The binder covered a largely helical surface of a DUF982 domain-containing protein from Pseudomonadota. Two helical stretches and their neighbouring loops formed the site, where leucine, isoleucine and alanine side chains lay among arginines and acidic residues.

Target sequence: MQTAWFSKPVVVSVGVAGGIRNLSNTQQAIELLTTHWRDAGSLKHQSALRACRRAMSGDLPPEIAREAFVEAAREAHILVEQVQPDRE

Starting sequence of the 92-residue minibinder: SSRDAQELIRILKGLPPLLAIFAIIFLVDPDDDVRELSGEAREMDRLARSSAALRAIIAFLKDLRREHAGEKTGFYAGHFIKLAERRLAANQ

Predicted structure:
């Protein structure tokens, strides 16, 4: 299976130092979802993981996986929301 | 059971439509590698085991597709209908 690319990256703060990461594809998202995820097993976590896997298999549009991942990241308190004001 | 299906649909109708759709991918595409479910996910997984629950999920998704035709929520619902139908067939 090949990674599925997001049309817009997801910005997260990860690690002890709170480093900023721009996640551009489902493979990068899955790495975070499967590595020491804070709320492992939650509905949003499991939904994001499955959506990303389905996008990689071609069974789901990548934008669905991106939105599911954003919800999981928000729940885990790693989503960087103030970086995306809805302005040009 | 039919009661479980009714309870599941009540829960899904109480969520924002896009979140309900994301919840449905969890319910209809199980991952054998899931190590532990939270209380919410565990309860929804329990409710979604029967063919009656899967049929109710498909009906719910078809209503969302109709209600949100031309919008991304309707488009997404169409993809999950296919997954849910595949799960229902495997449940037979």
């Amino acid at each position: 299976m090949q990674t599925a690319w997001f049309s817009k990256p997801v910005v997260v703060s990860v690690g002890v130092a709170g480093g900023i990461r721009n996640l551009s594809n489902t493979q990068q998202a899955i790495e975070l979802l499967t590595t020491h995820w804070r709320d492992a097993g939650s509905l949003k976590h499991q939904s994001a993981l499955r959506a990303c896997r389905r996008a990689m298999s071609g069974d789901l549009p990548p934008e669905i996986a991106r939105e599911a991942f954003v919800e999981a990241a928000r729940e885990a308190h790693i989503l960087v929301e103030q970086v995306q004001p809805d302005r040009e | 059971s039919s009661r479980d299906a009714q309870e599941l649909i009540r829960i899904l109708k109480g969520l924002p439509p896009l979140l309900a759709i994301f919840a449905i991918i969890f319910l209809v595409d199980p991952d054998d590698d899931v190590r532990e479910l939270s209380g919410e996910a565990r309860e929804m997984d329990r409710l979604a085991r029967s063919s009656a629950a899967l049929r109710a999920i498909i009906a719910f998704l078809k209503d969302l597709r109709r209600e949100h035709a031309g919008e991304k929520t309707g488009f997404y619902a169409g993809h999950f209908i296919k997954l849910a139908e595949r799960r229902l067939a495997a449940n037979q």

All structures and binding changes described here were computed, and none was measured. Each round was compared with the parent sequence, meaning the best design up to that point.

## Round 1: Phe22Asn and Pro30Tyr

Together, Phe22Asn and Pro30Tyr were predicted to weaken binding. Binder Phe22, in helix 2, had rested against target Ile64, Glu67 and Ala68, while loop residue Pro30 only grazed target Arg50. The variant could not be placed reliably. Loss of the large nonpolar ring was a plausible cause, although neither mutation was tested alone.

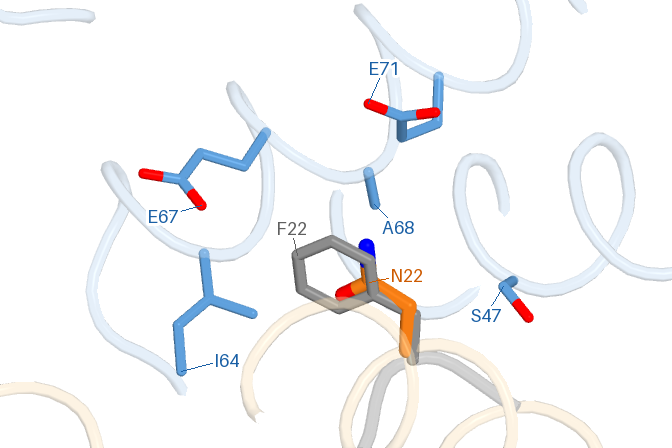
Phe22Asn, with the old side chain in gray, the new one in orange, and target Ser47, Ile64, Glu67, Ala68 and Glu71 in blue. Only one of the repeated predictions is pictured each time, with dashes for its possible hydrogen bonds; the discussion ignores those that don't recur across predictions.

## Round 2: Ala23Val

Ala23Val left predicted binding essentially unchanged. The helix 2 alanine had sat against target Leu43, whereas valine only brushed Leu43 and Ser47. Binder Phe26 gained a backbone hydrogen bond to target Arg50 as binder Ile25 lost its packing there, so gains and losses may have cancelled. The mutation was not kept.

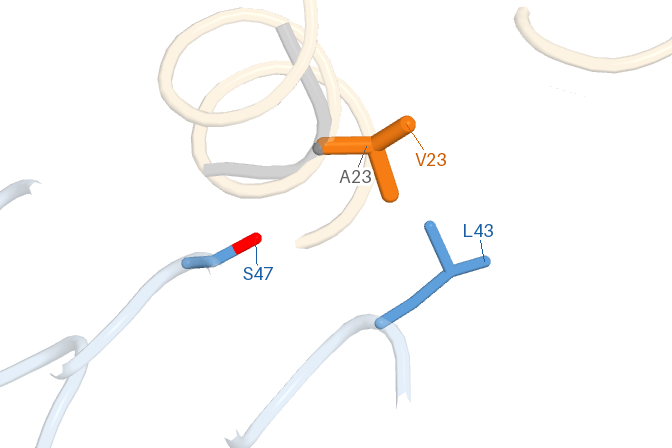
Ala23Val beside target Leu43 and Ser47.

## Round 3: Ala23Val and Val34Glu

Combining Ala23Val with Val34Glu made little difference to predicted binding. Binder loop residue 34 left target Gln46 for Arg50 and formed a salt bridge with target Arg54. However, the binder shifted, and its Phe22 lost contact with target Glu67 and Ala68 and its hydrogen bond to Ser47. These losses possibly offset the new charge pair, and the parent sequence stood.

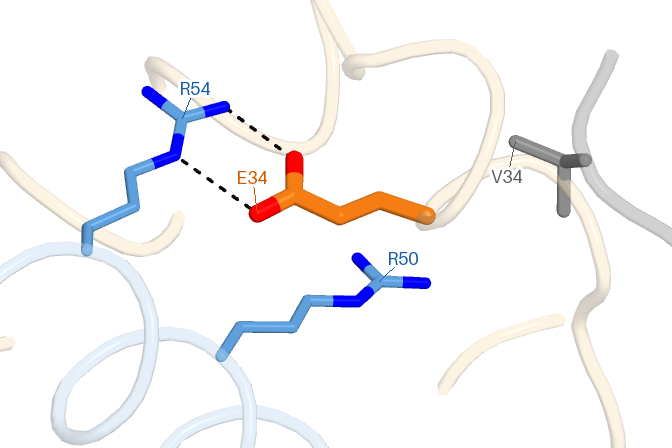
Val34Glu with target Arg50 and Arg54, the old binder superimposed on the new pose.

## Round 4: Ala23Phe and Ile25His

Weaker binding was predicted for Ala23Phe with Ile25His. In helix 2, binder Ala23 had met target Leu43, and Ile25 had lain along target Ser47 and Arg50. No dependable model of the new complex emerged. Crowding by phenylalanine, the polarity of histidine, or both could have been responsible.

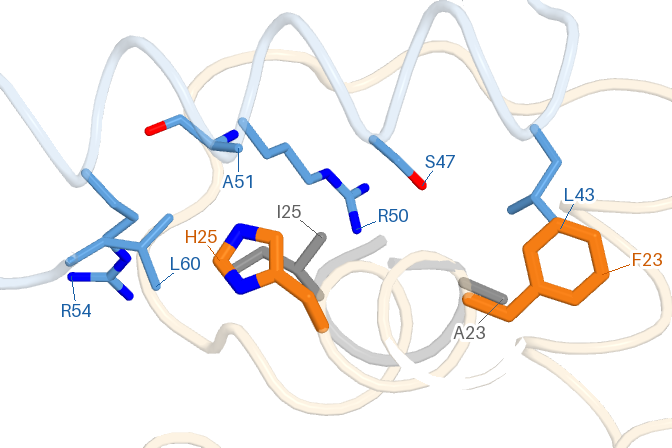
Ala23Phe and Ile25His among target Leu43, Ser47, Arg50, Ala51, Arg54 and Leu60.

## Round 5: Met44Leu

Met44Leu was predicted neither to strengthen nor to weaken binding, and was not carried forward. From binder helix 3, leucine covered target Leu43 as methionine had, suggesting that either nonpolar side chain suited this spot.

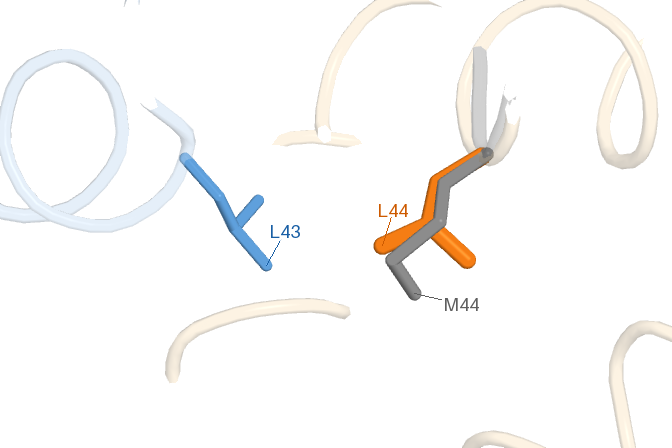
Met44Leu next to target Leu43.

## Round 6: Val34Ile

With Val34Ile, predicted binding stayed about level. The larger loop side chain leaned on target Arg50 instead of Gln46, and binder Asp29 lost its backbone hydrogen bond to that arginine. The exchange brought no evident benefit, and valine remained.

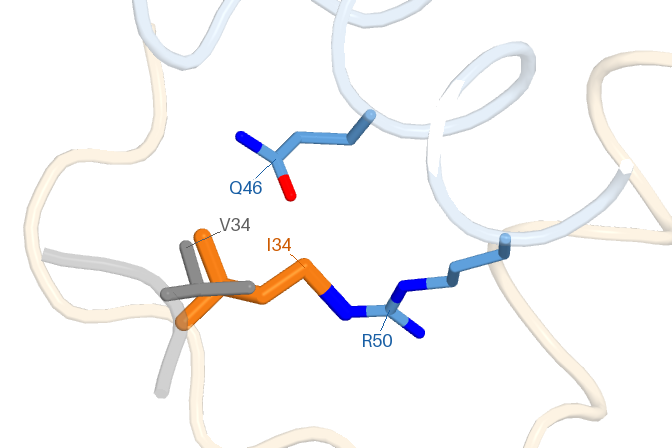
Val34Ile with target Gln46 and Arg50.

## Round 7: Ile25Asp

Ile25Asp was predicted to weaken binding. The isoleucine had contacted target Ser47 and Arg50, and the variant's position on the target was uncertain. Although aspartate can pair with arginine, the result suggested that this position needed a nonpolar surface, such as can lie along the hydrocarbon part of an arginine side chain.

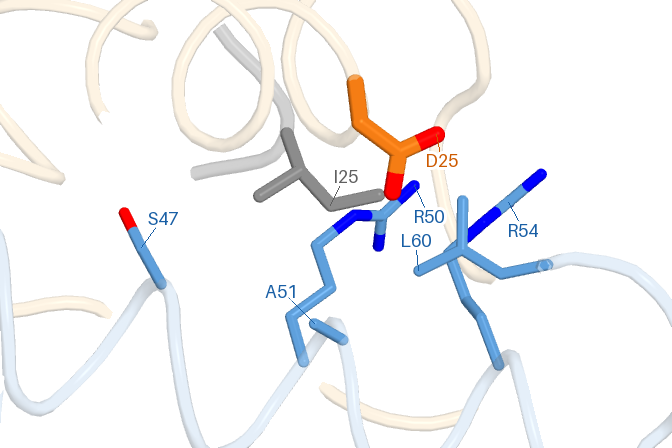
Ile25Asp amid target Ser47, Arg50, Ala51, Arg54 and Leu60.

## Round 8: Asp45Lys

Asp45Lys was predicted to strengthen binding greatly and entered the parent sequence. The helix 3 aspartate had made no stable contact with the target, and lysine brought a like charge near target Arg50, which did not explain the gain. The benefit may have been indirect: binder Asp29 traded its backbone hydrogen bond to Arg50 for packing and a salt bridge, and binder Asp31 gained a backbone hydrogen bond to the same arginine.

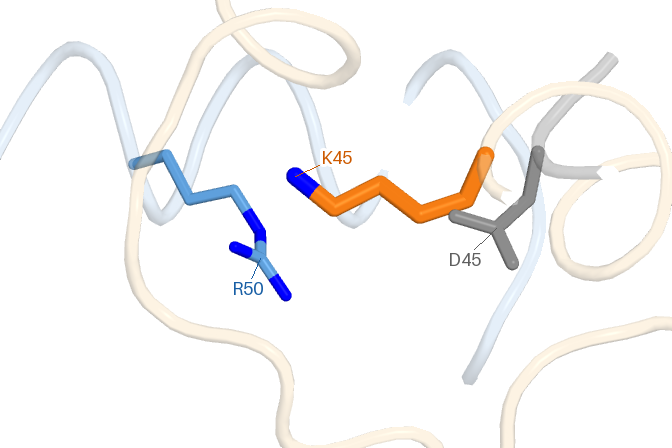
Asp45Lys near target Arg50.

## Round 9: Arg86Phe

No appreciable change in binding was predicted for Arg86Phe. The helix 5 arginine had formed a salt bridge with target Asp59, whereas phenylalanine found no lasting partner. That bridge apparently contributed little, as is common for charge pairs exposed to water. Arginine was retained.

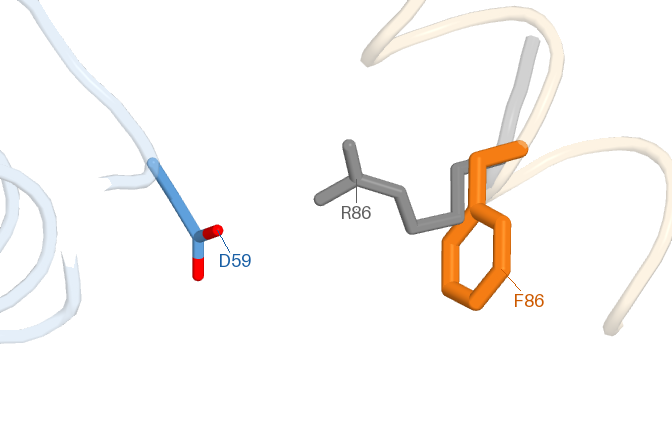
Arg86Phe with target Asp59.

## Round 10: Leu37Thr

Leu37Thr was predicted to strengthen binding and was carried forward. Both loop side chains lay against target Gln46, but with threonine, binder Ala41 regained a contact with target Leu43 that had been lost in round 8. A smaller, polar residue may have suited the glutamine better and let the adjoining helix settle.

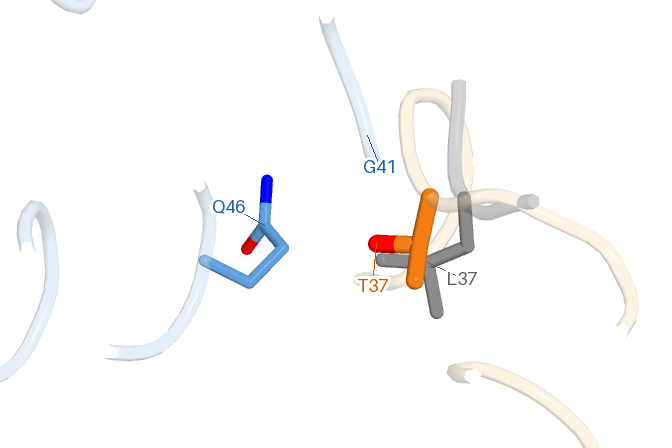
Leu37Thr beside target Gly41 and Gln46.

## Round 11: Ile25Phe and His79Met

The pair Ile25Phe and His79Met was predicted to weaken binding sharply. Binder Ile25 had fitted against target Arg50 and Ala51, and His79, in helix 5, against target Pro61 and Ile64. The variant had no trustworthy bound arrangement. An aromatic ring may have been too bulky at position 25, but its effect could not be separated from the loss of histidine.

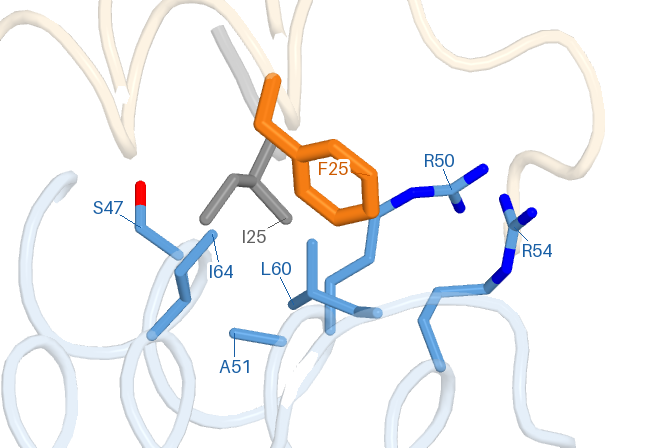
Ile25Phe among target Ser47, Arg50, Ala51, Arg54, Leu60 and Ile64.

## Round 12: Ile25Phe and Leu83Asp

Much weaker binding was predicted when Ile25Phe was paired with Leu83Asp. Binder Leu83, in helix 5, had rested on target Arg54, and whether aspartate could pair with that arginine was unclear because the complex was not modelled reliably. Ile25Phe was common to this round and the previous one, which made it a suspect without isolating it.

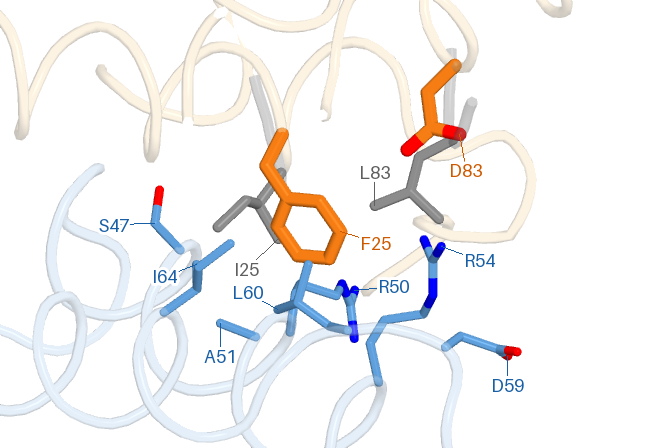
Ile25Phe and Leu83Asp with target residues including Arg50, Ala51, Arg54 and Asp59.

## Round 13: Glu36Gly

Glu36Gly had little effect on predicted binding and was not adopted. The loop glutamate had only skimmed target Ala40, Gly41 and Gln46, and glycine stayed in marginal contact with the first two. The side chain therefore seemed dispensable.

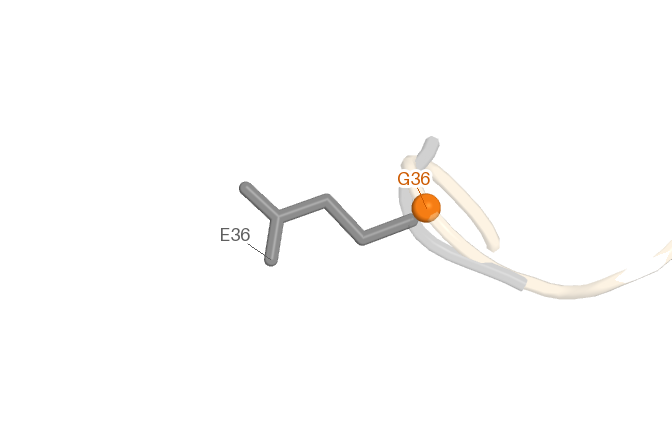
Glu36Gly, with no target residue near enough to be drawn.

## Round 14: Phe22His

Phe22His was predicted to weaken binding substantially. Histidine preserved the backbone hydrogen bond to target Ser47 and the contacts with Glu67 and Ala68, but no longer reached Ile64 or Glu71. Its ring is smaller and more polar than that of phenylalanine, and burying its nitrogens probably carried a cost.

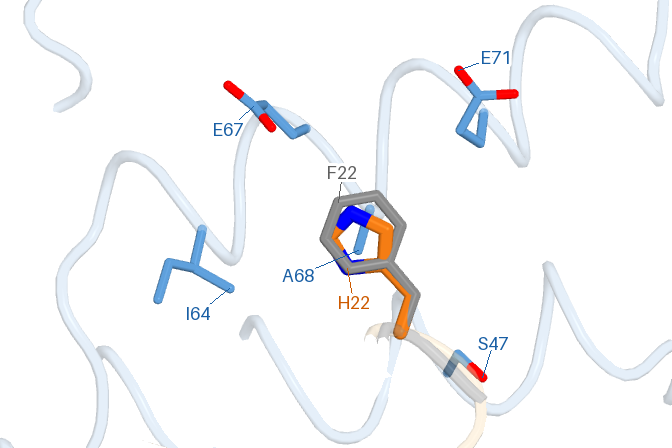
Phe22His facing target Ser47, Ile64, Glu67, Ala68 and Glu71.

## Round 15: Phe22Glu and Asp31Tyr

Introducing Phe22Glu with Asp31Tyr was predicted to weaken binding severely. The new contacts could not be assigned with confidence. Glutamate would have put a negative charge where the binder's ring had met target Glu67 and Glu71, and tyrosine may have disturbed the loop's backbone hydrogen bond to target Arg50. Either could have contributed.

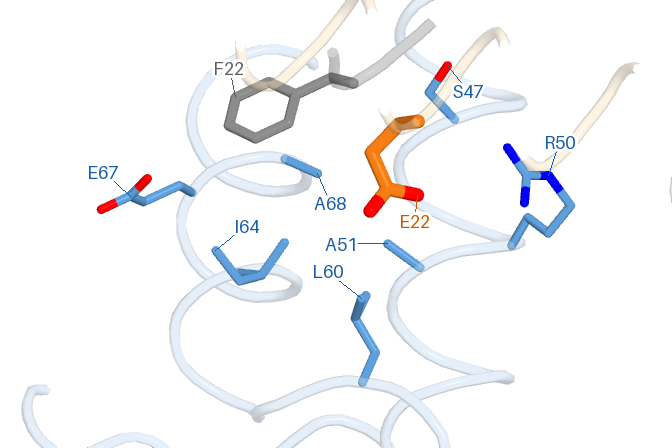
Phe22Glu with target residues including Ser47, Ile64, Glu67 and Ala68.

## Round 16: Phe26Leu

For Phe26Leu, the prediction was markedly weaker binding. The helix 2 phenylalanine had spanned target Leu43, Gln46, Ser47 and Arg50, whereas leucine reached only Gln46. Binder Leu19 and Phe22 also lost touch with target Glu71. Nonpolar character alone appeared insufficient here without the breadth of the ring.

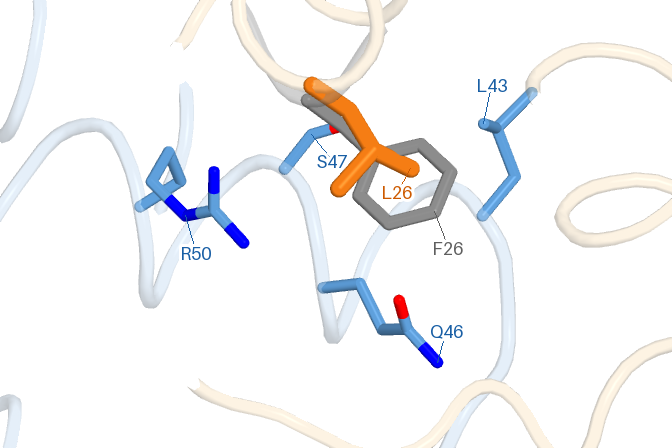
Phe26Leu against target Leu43, Gln46, Ser47 and Arg50.

## Round 17: Asp31Met

Asp31Met was predicted to weaken binding. The binder's aspartate had made a backbone hydrogen bond to target Arg50, while methionine made only glancing contact with Arg50 and Arg53. A short acidic residue probably suited both the loop's shape and this positively charged patch.

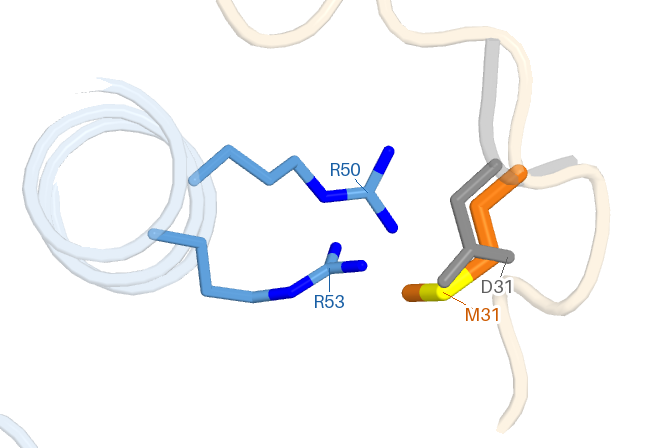
Asp31Met near target Arg50 and Arg53.

## Round 18: Phe75Arg and Phe80Val

Phe75Arg and Phe80Val together were predicted to strengthen binding considerably, and both joined the parent sequence. In binder helix 5, Phe75 had lacked a steady partner, whereas arginine formed a salt bridge with target Glu63. Valine gave up most of Phe80's contact with target Leu60 and Ile64, but binder Ile25 now reached Leu60, and binder Tyr76 met Glu63. The charge pair, the repacking or both may have produced the gain.

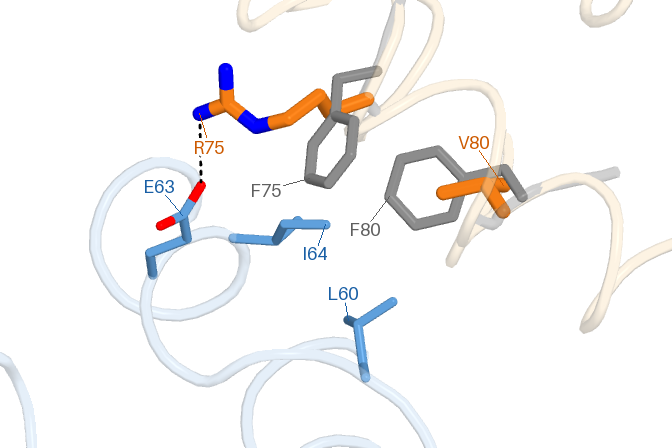
Phe75Arg and Phe80Val with target Leu60, Glu63 and Ile64.

## Round 19: Phe22Met

Predicted binding held about steady with Phe22Met, and the parent sequence was retained. Methionine kept the backbone hydrogen bond to target Ser47 and the packing against Glu67 and Ala68, while losing Ile64 and Glu71. Histidine had shown the same pattern, so these contacts did not explain their different outcomes. The nonpolar character of methionine was a likelier reason.

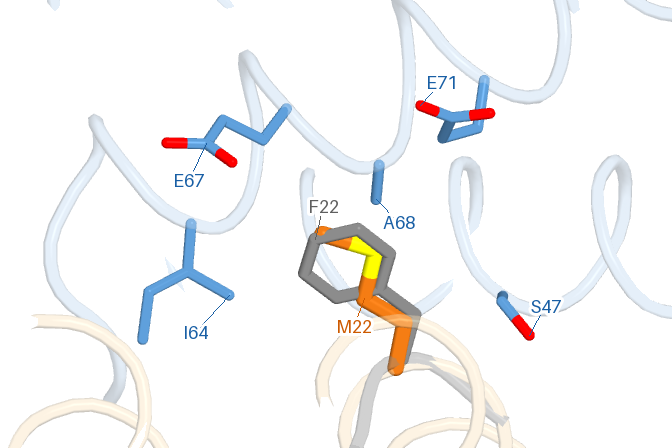
Phe22Met facing target Ser47, Ile64, Glu67, Ala68 and Glu71.

## The best design and the target's preferences

The best design came from round 18 and carried Leu37Thr, Asp45Lys, Phe75Arg and Phe80Val. It was predicted to bind far more strongly than the starting design, and its interface was modelled with confidence.

Final sequence: SSRDAQELIRILKGLPPLLAIFAIIFLVDPDDDVRETSGEAREMKRLARSSAALRAIIAFLKDLRREHAGEKTGRYAGHVIKLAERRLAANQ

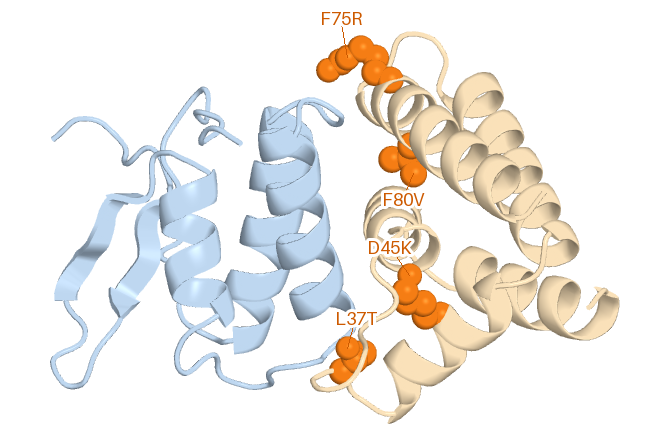
The whole final complex, with the target in pale blue, the binder in pale orange and the side chains that differ from the start as orange spheres.

The predictions favored a nonpolar core on binder helix 2. Position 22 accepted phenylalanine or methionine against target Glu67 and Ala68, and position 26 did much better with phenylalanine than leucine across target Leu43, Gln46, Ser47 and Arg50. Isoleucine was the best residue tried at position 25. Target Leu43 tolerated alanine or valine at binder position 23 and methionine or leucine at 44.

Around that core, the predictions favored polar and charged residues. Binder Asp29, Asp31 and Asp33 engaged target Arg50, with Asp29 also bridging to Arg54, and binder Thr37 met target Gln46. Lysine was preferred to aspartate at binder position 45, perhaps indirectly. On the acidic side of the site, binder Lys72 and Arg75 paired with target Glu67 and Glu63, although Arg75 was assessed only alongside Val80.

The changes to avoid, by these predictions, were polar or charged residues at binder positions 22 and 25, a smaller side chain at 26, and loss of the aspartate at 31. Added bulk at 23 or 25 also looked unfavorable, but that evidence came only from paired mutations.